User: The target is a CBS domain-containing protein from unclassified Candidatus Bathyarchaeota.

Target sequence: MCPVKKEESTVSLKVDEVMIKEVITIDENATVKEAAEVMNKFEIGCLIAVRKGKAMGIITERDILKRVVAESKNAGKTKVKDVMSSPLVVVEPNMELEEAVKLMFQMKIKKLPVVDGKRLVGLITLTDIARFQPQMMKILKQLARRQTTPKSMKKVIDYYVV

Starting minibinder: GPEEELADFLEEYVLPYFDLDDPEDREFMEELIMIFARADPRYFEGSEEELEAKARRMVERLRERQRRQ

In silico complex, binder last:
Amino acid sequence: MCPVKKEESTVSLKVDEVMIKEVITIDENATVKEAAEVMNKFEIGCLIAVRKGKAMGIITERDILKRVVAESKNAGKTKVKDVMSSPLVVVEPNMELEEAVKLMFQMKIKKLPVVDGKRLVGLITLTDIARFQPQMMKILKQLARRQTTPKSMKKVIDYYVV
Amino acid sequence: GPEEELADFLEEYVLPYFDLDDPEDREFMEELIMIFARADPRYFEGSEEELEAKARRMVERLRERQRRQ
């Protein structure tokens, strides 16, 4: 009888190997109207809100729909900081990609700003990780194995808050 | 086939992170399925509208499987 083949640990990628380095930002004191204009100009659905270069929050098209349009607020008078998601959940560039994926699934977050110290250095997204689809599926299998018992809940990595 | 393989993978390795009775979790799962479908056409073939419909059906199938657990 042939021996059962074991899956070995794979070389892990780091967040900085997958992240987007040119992140589009908006001042947290800018208006929602200005944020929407930037999103439209760059054809993107998400901005990192900053104060003096520090990442403070994230604002998405969905945030604008839910917290401005649906609430009948004036986009020209509402500030980004008043509707953005804060405190910001972030990761570091040297974090293992597996840990970032676990955090995304546990927190139901598709986009994570990458900070080095207090400085925004990138953005990692589930879409970008999925371009490494064989790697992503392997990561998810490894996470399930490490939690090993068939329990209703799995322990995940500690997340980072700015 | 490939579609069923994705559903089985999601059920075993991904679904434990979700409660698909929660509308936000259903939306996340649907978007995740679309991400897989766009990255590897083996799972679904078709127009964007057809892929969206298949993703919604797969979310409902996963929701039903989760309720039986």

Advisor: All structures and interface effects discussed here are computed, not measured.

User: What do the binder mutations Phe28Val and Phe36Ser do?

Advisor: They are predicted to destabilize the complex severely. In the binder's second helix, Phe28 lies against target Lys108, Ile109, Lys110 and Leu126, and Phe36 against target Gln133 and Met137. The mutant has no reliable placement. Lost packing is a plausible cause, though either mutation could be responsible.

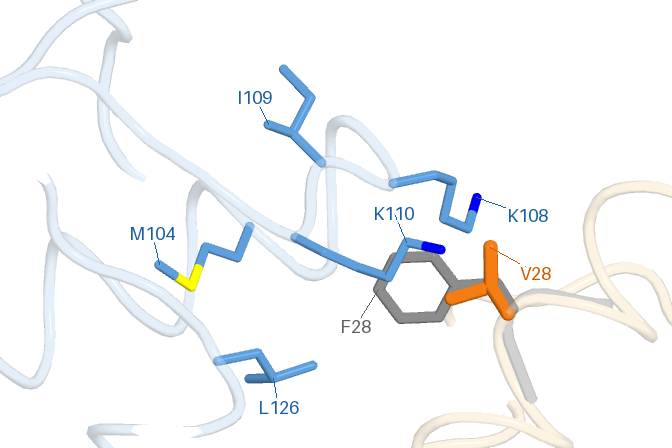
Phe28Val is overlaid on the earlier pose near target Lys108 and Leu126, with the old side chain gray, the new orange and target residues blue. Each close-up shows one of several predicted models, with close polar atoms joined by dashes; the description keeps to bonds found in a majority of the models.

User: And Glu27Gly?

Advisor: It is predicted to be tolerated, and the baseline stays. Glycine gives up the second-helix salt bridge from Glu27 to target Arg62, suggesting that this pairing contributes little.

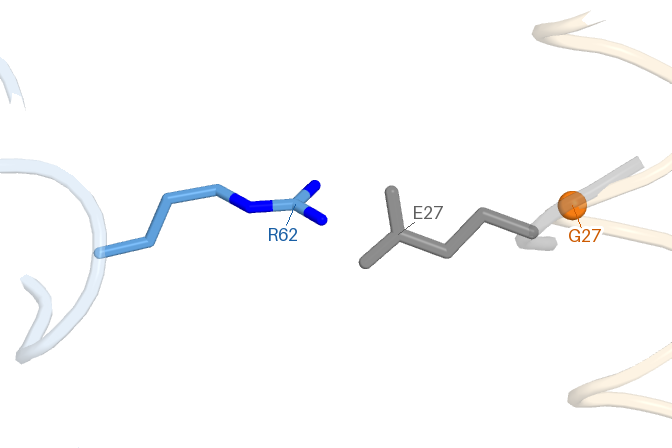
Glu27Gly is shown with target Arg62.

User: What about Phe9Trp with Val14Tyr?

Advisor: Computed binding goes down sharply. On the binder's first helix, Phe9 meets target Met137, Leu140 and Lys141, while Val14 meets target Phe105. The mutant's position is uncertain; one or both larger side chains may crowd the interface.

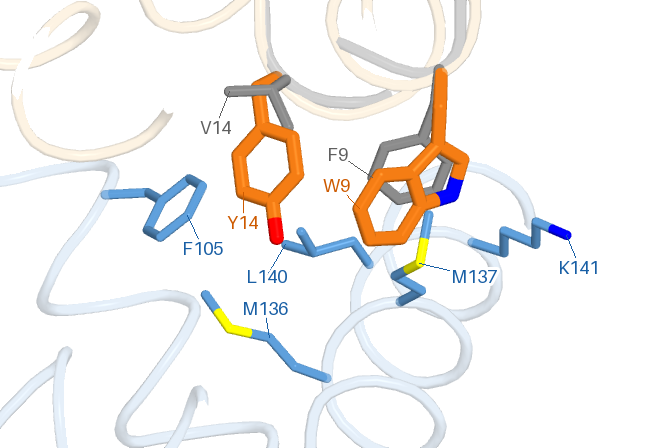
Phe9Trp and Val14Tyr are overlaid on the earlier pose near target Phe105, Met137 and Leu140.

User: How does Glu27Gln with Phe28Val fare?

Advisor: It is a far poorer predicted binder, with no dependable arrangement on the target. Since losing the bridge to target Arg62 is tolerated with glycine, suspicion falls on removing the ring that covers target Lys108 through Lys110.

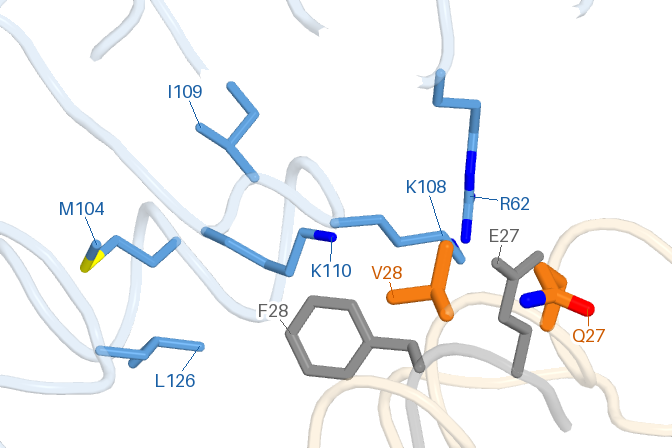
Glu27Gln and Phe28Val appear with target Arg62, Lys108 and Lys110.

User: Pro16Asp and Tyr17Asp?

Advisor: The pair is predicted to be very damaging. In the binder's first helix, Pro16 has no consistent contact, but Tyr17 rests on target Phe105 and hydrogen-bonds through its backbone to target Lys108. The mutant cannot be placed reliably. Aspartate probably replaces the ring poorly, though the proline change may matter too.

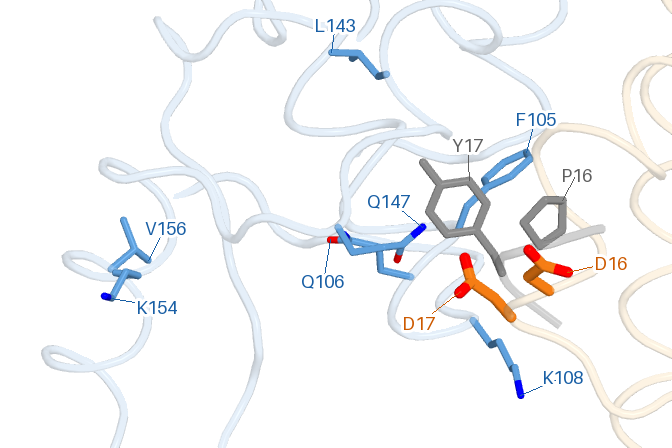
Pro16Asp and Tyr17Asp appear with target Phe105, Gln106 and Lys108.

User: What happens with Val14Leu and Asp25Tyr?

Advisor: They are predicted to impair binding greatly. Leucine enlarges the side chain facing target Phe105, and tyrosine removes the second-helix charge that pairs with target Lys108. No trustworthy binding geometry emerges to separate these effects.

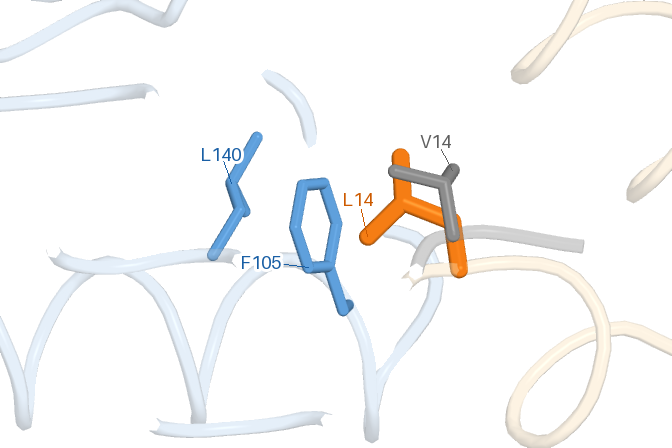
Val14Leu is shown with target Phe105 and Leu140.

User: And Asp25Phe alone?

Advisor: Computed binding falls steeply, and the binder's placement becomes uncertain. Neither phenylalanine nor tyrosine can form aspartate's salt bridge to target Lys108, so that charge pair seems important, although ring bulk could also hurt.

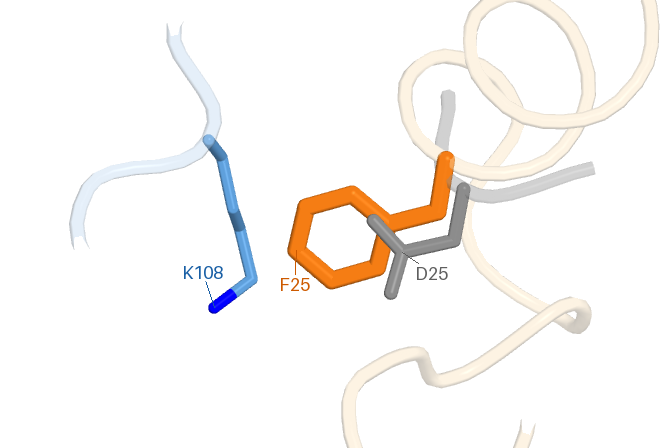
Asp25Phe is shown with target Lys108.

User: What does Phe28Met do?

Advisor: It is predicted to destabilize the complex, and its new contacts are unresolved. Methionine is hydrophobic but flexible, so the target surface around Lys108, Lys110 and Leu126 may prefer a flat ring.

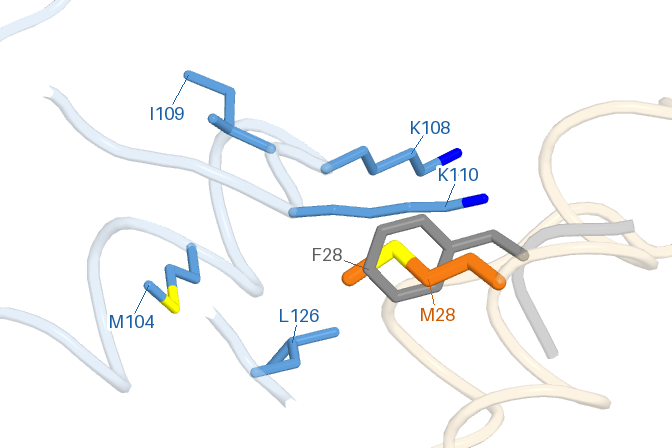
Phe28Met appears with target Lys108, Ile109, Lys110 and Leu126.

User: How about Ala7Glu?

Advisor: Computed binding is essentially unchanged, so the starting design remains the baseline. Neither residue at this first-helix position consistently touches the target, which probably explains the indifference.

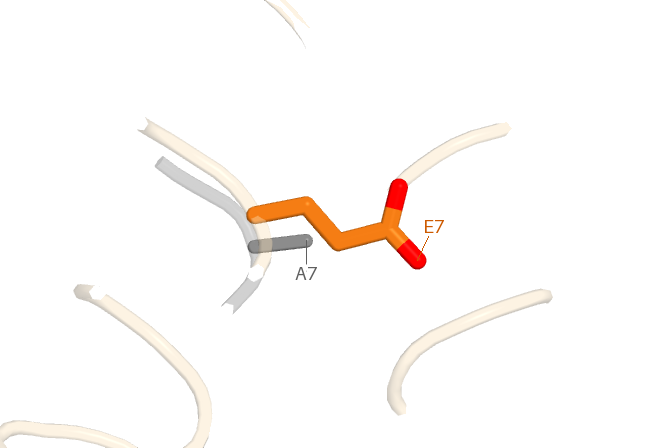
Ala7Glu is shown with no target residue nearby.

User: And Phe36Leu?

Advisor: This is predicted to improve binding and becomes the baseline. Leucine rests on target Met136 instead of Gln133 and Met137. Elsewhere, binder Val14 reaches target Leu140, Tyr17 hydrogen-bonds to the backbone of target Leu143, and Glu27 pairs with target Lys66. A smaller hydrophobic side chain may let both helices settle better.

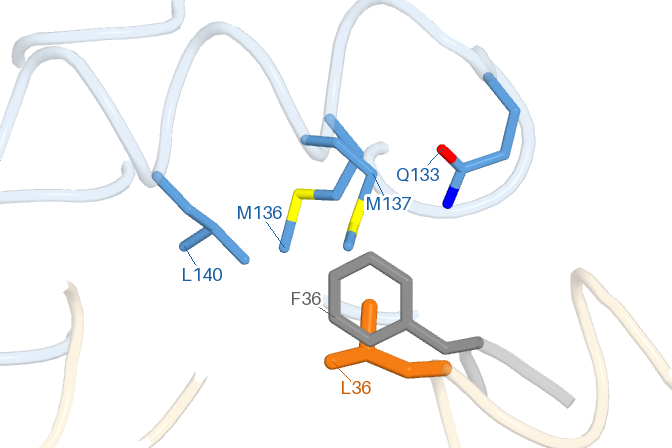
Phe36Leu appears with target Gln133, Met136 and Met137.

User: What about Phe44Met with Glu45Gln?

Advisor: The mutant is a better predicted binder, and both mutations carry forward. These loop positions make no lasting target contact before or after, while binder Glu27 and Glu31 lose salt bridges to target Lys66 and Arg62, respectively. The contacts do not explain the gain.

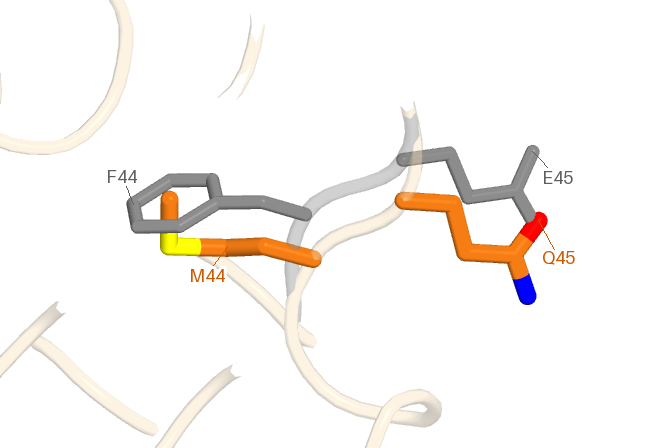
Phe44Met and Glu45Gln are shown with no target residue nearby.

User: Phe28Tyr and Ile35Met?

Advisor: Together they are predicted to stabilize the complex, and they join the baseline. Tyr28 keeps the ring's packing and adds hydrogen bonds to the backbone of target Met104 and Ile109. Further along the helix, Met35 retains target Leu126 and also reaches Lys110. Binder Leu36 and Ala39 lose their packing on target Met136 and Ala130. The added hydroxyl and the longer side chain could each help, but neither is tested alone.

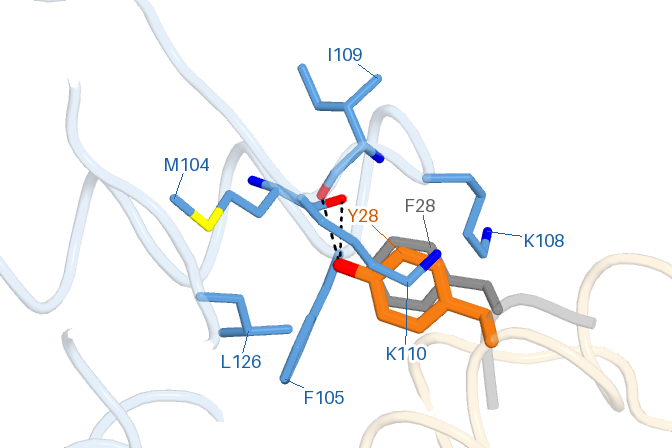
Phe28Tyr appears with target Met104, Phe105 and Ile109.

User: What does Phe18Arg do?

Advisor: It is predicted to be highly damaging. Phe18, in a binder loop, lies against target Phe105 and Lys108. Arginine hydrogen-bonds to the backbone of target Gln106, but leaves Phe105 and puts positive charge beside Lys108. Binder Phe9, Val14 and Tyr17 also lose contacts. Repulsion and lost packing apparently outweigh the gains, which include a salt bridge from binder Glu24 to target Lys108.

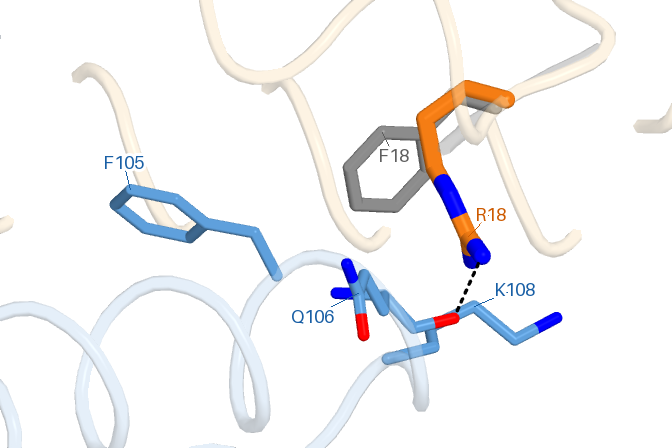
Phe18Arg appears with target Phe105, Gln106 and Lys108, with the old binder overlaid on the new pose.

User: And Tyr28Ile with Leu32Tyr?

Advisor: Computed binding drops greatly, leaving no convincing placement. Isoleucine lacks Tyr28's ring and the hydroxyl that bonds to the target backbone. One helical turn away, tyrosine may crowd target Phe105, which Leu32 touches. Either could explain the loss.

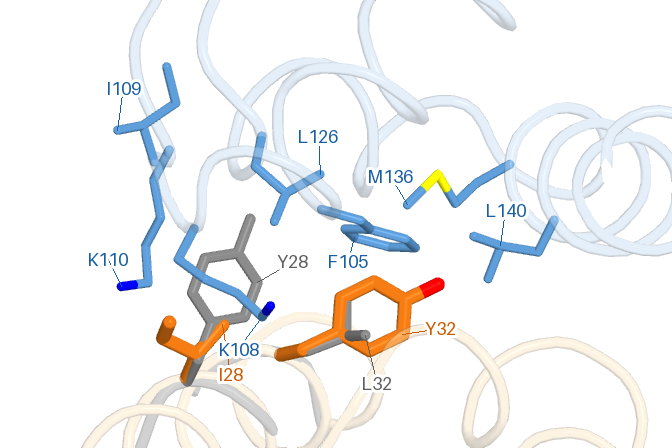
Tyr28Ile and Leu32Tyr are overlaid on the earlier pose near target Phe105, Ile109 and Leu126.

User: How does Tyr17Trp with Tyr28Met fare?

Advisor: It is a much poorer predicted binder, with an uncertain orientation. Baseline Tyr17 nestles among target Lys102, Phe105, Gln106 and Leu143. Both mutations remove hydroxyls that bond to the target backbone, plausibly loosening both helices' hold.

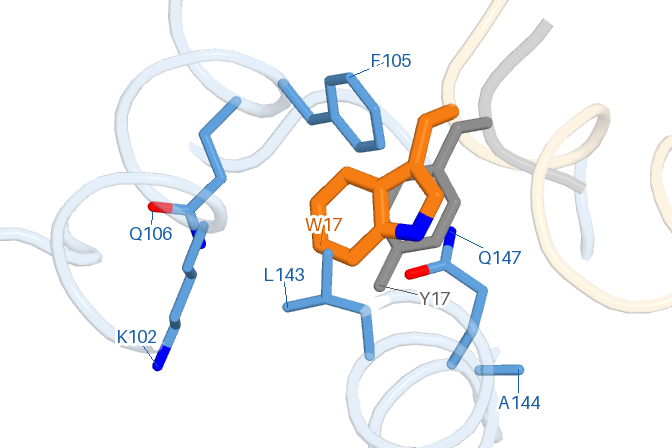
Tyr17Trp appears with target Lys102, Phe105 and Leu143.

User: What about Phe18Leu and Leu36Met?

Advisor: They are predicted to impair binding severely. Leu18 keeps target Lys108 but loses Phe105, while binder position 36 only grazes the target before and after. Binder Tyr13 and Val14 lose packing on target Lys141 and Leu140, and Tyr17 loses its bond to target Leu143. Both replacements of Phe18 abandon target Phe105, hinting that the ring matters, though Met36 may contribute.

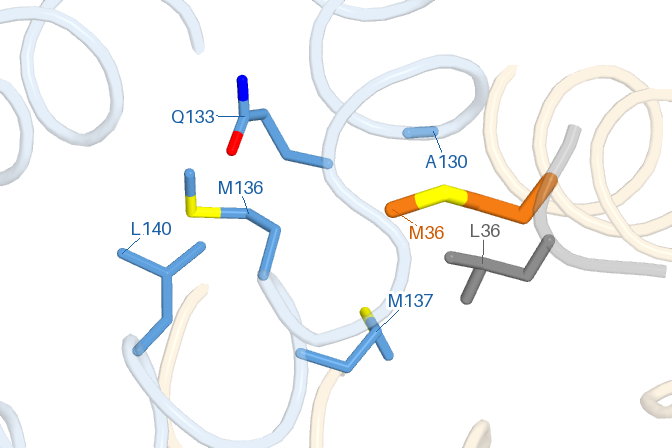
Leu36Met appears with target Ala130, Met136 and Met137.

User: And Glu12Asp with Tyr28Trp?

Advisor: This pair is predicted to destabilize the complex strongly. First-helix position 12 merely brushes target Ala144 either way. Trp28 keeps most of the packing but trades hydrogen bonds to the backbone of target Met104 and Ile109 for bonding to that of Lys108, and binder Asp25 stops packing against that lysine. The larger ring probably fits poorly, although its effect is not isolated.

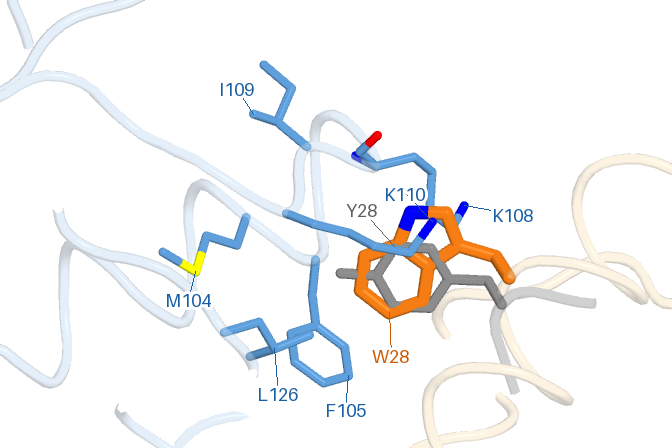
Tyr28Trp appears with target Met104, Lys108 and Ile109.

User: Which design is best overall?

Advisor: The one combining Phe28Tyr, Ile35Met, Phe36Leu, Phe44Met and Glu45Gln, a far better predicted binder than the start.

Final sequence: GPEEELADFLEEYVLPYFDLDDPEDREYMEELIMMLARADPRYMQGSEEELEAKARRMVERLRERQRRQ

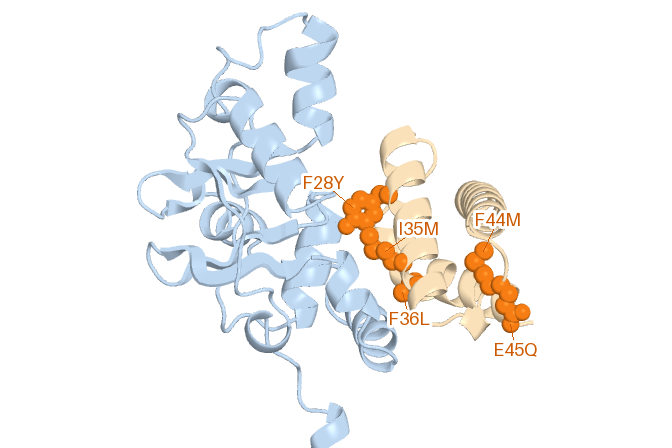
The final complex shows the target in pale blue, the binder in pale orange and the changed side chains as orange spheres.

User: What does this target want from a binder?

Advisor: The predictions favor aromatic rings around target Phe105 and the Lys108 to Lys110 loop: phenylalanine at binder position 18, and tyrosines at 17 and 28, whose hydroxyls reach the target backbone. Binder Asp25 and Glu31 supply negative partners for target Lys108 and Lys110, though Glu31 is never varied. The favored design completes its packing with Phe9, Tyr13, Val14, Leu32, Met35 and Ala39, and leucine is preferred over phenylalanine at 36.

Binder positions 7 and 27 tolerate the changes tried, while Met44 with Gln45 is favored for unclear reasons. The predictions argue against a ring at 25, arginine beside target Lys108, and losing the ring at 28. Less certainly, because the mutations come in pairs, they also disfavor tryptophan at 28, replacing Tyr17, and extra bulk at 9, 14 or 32.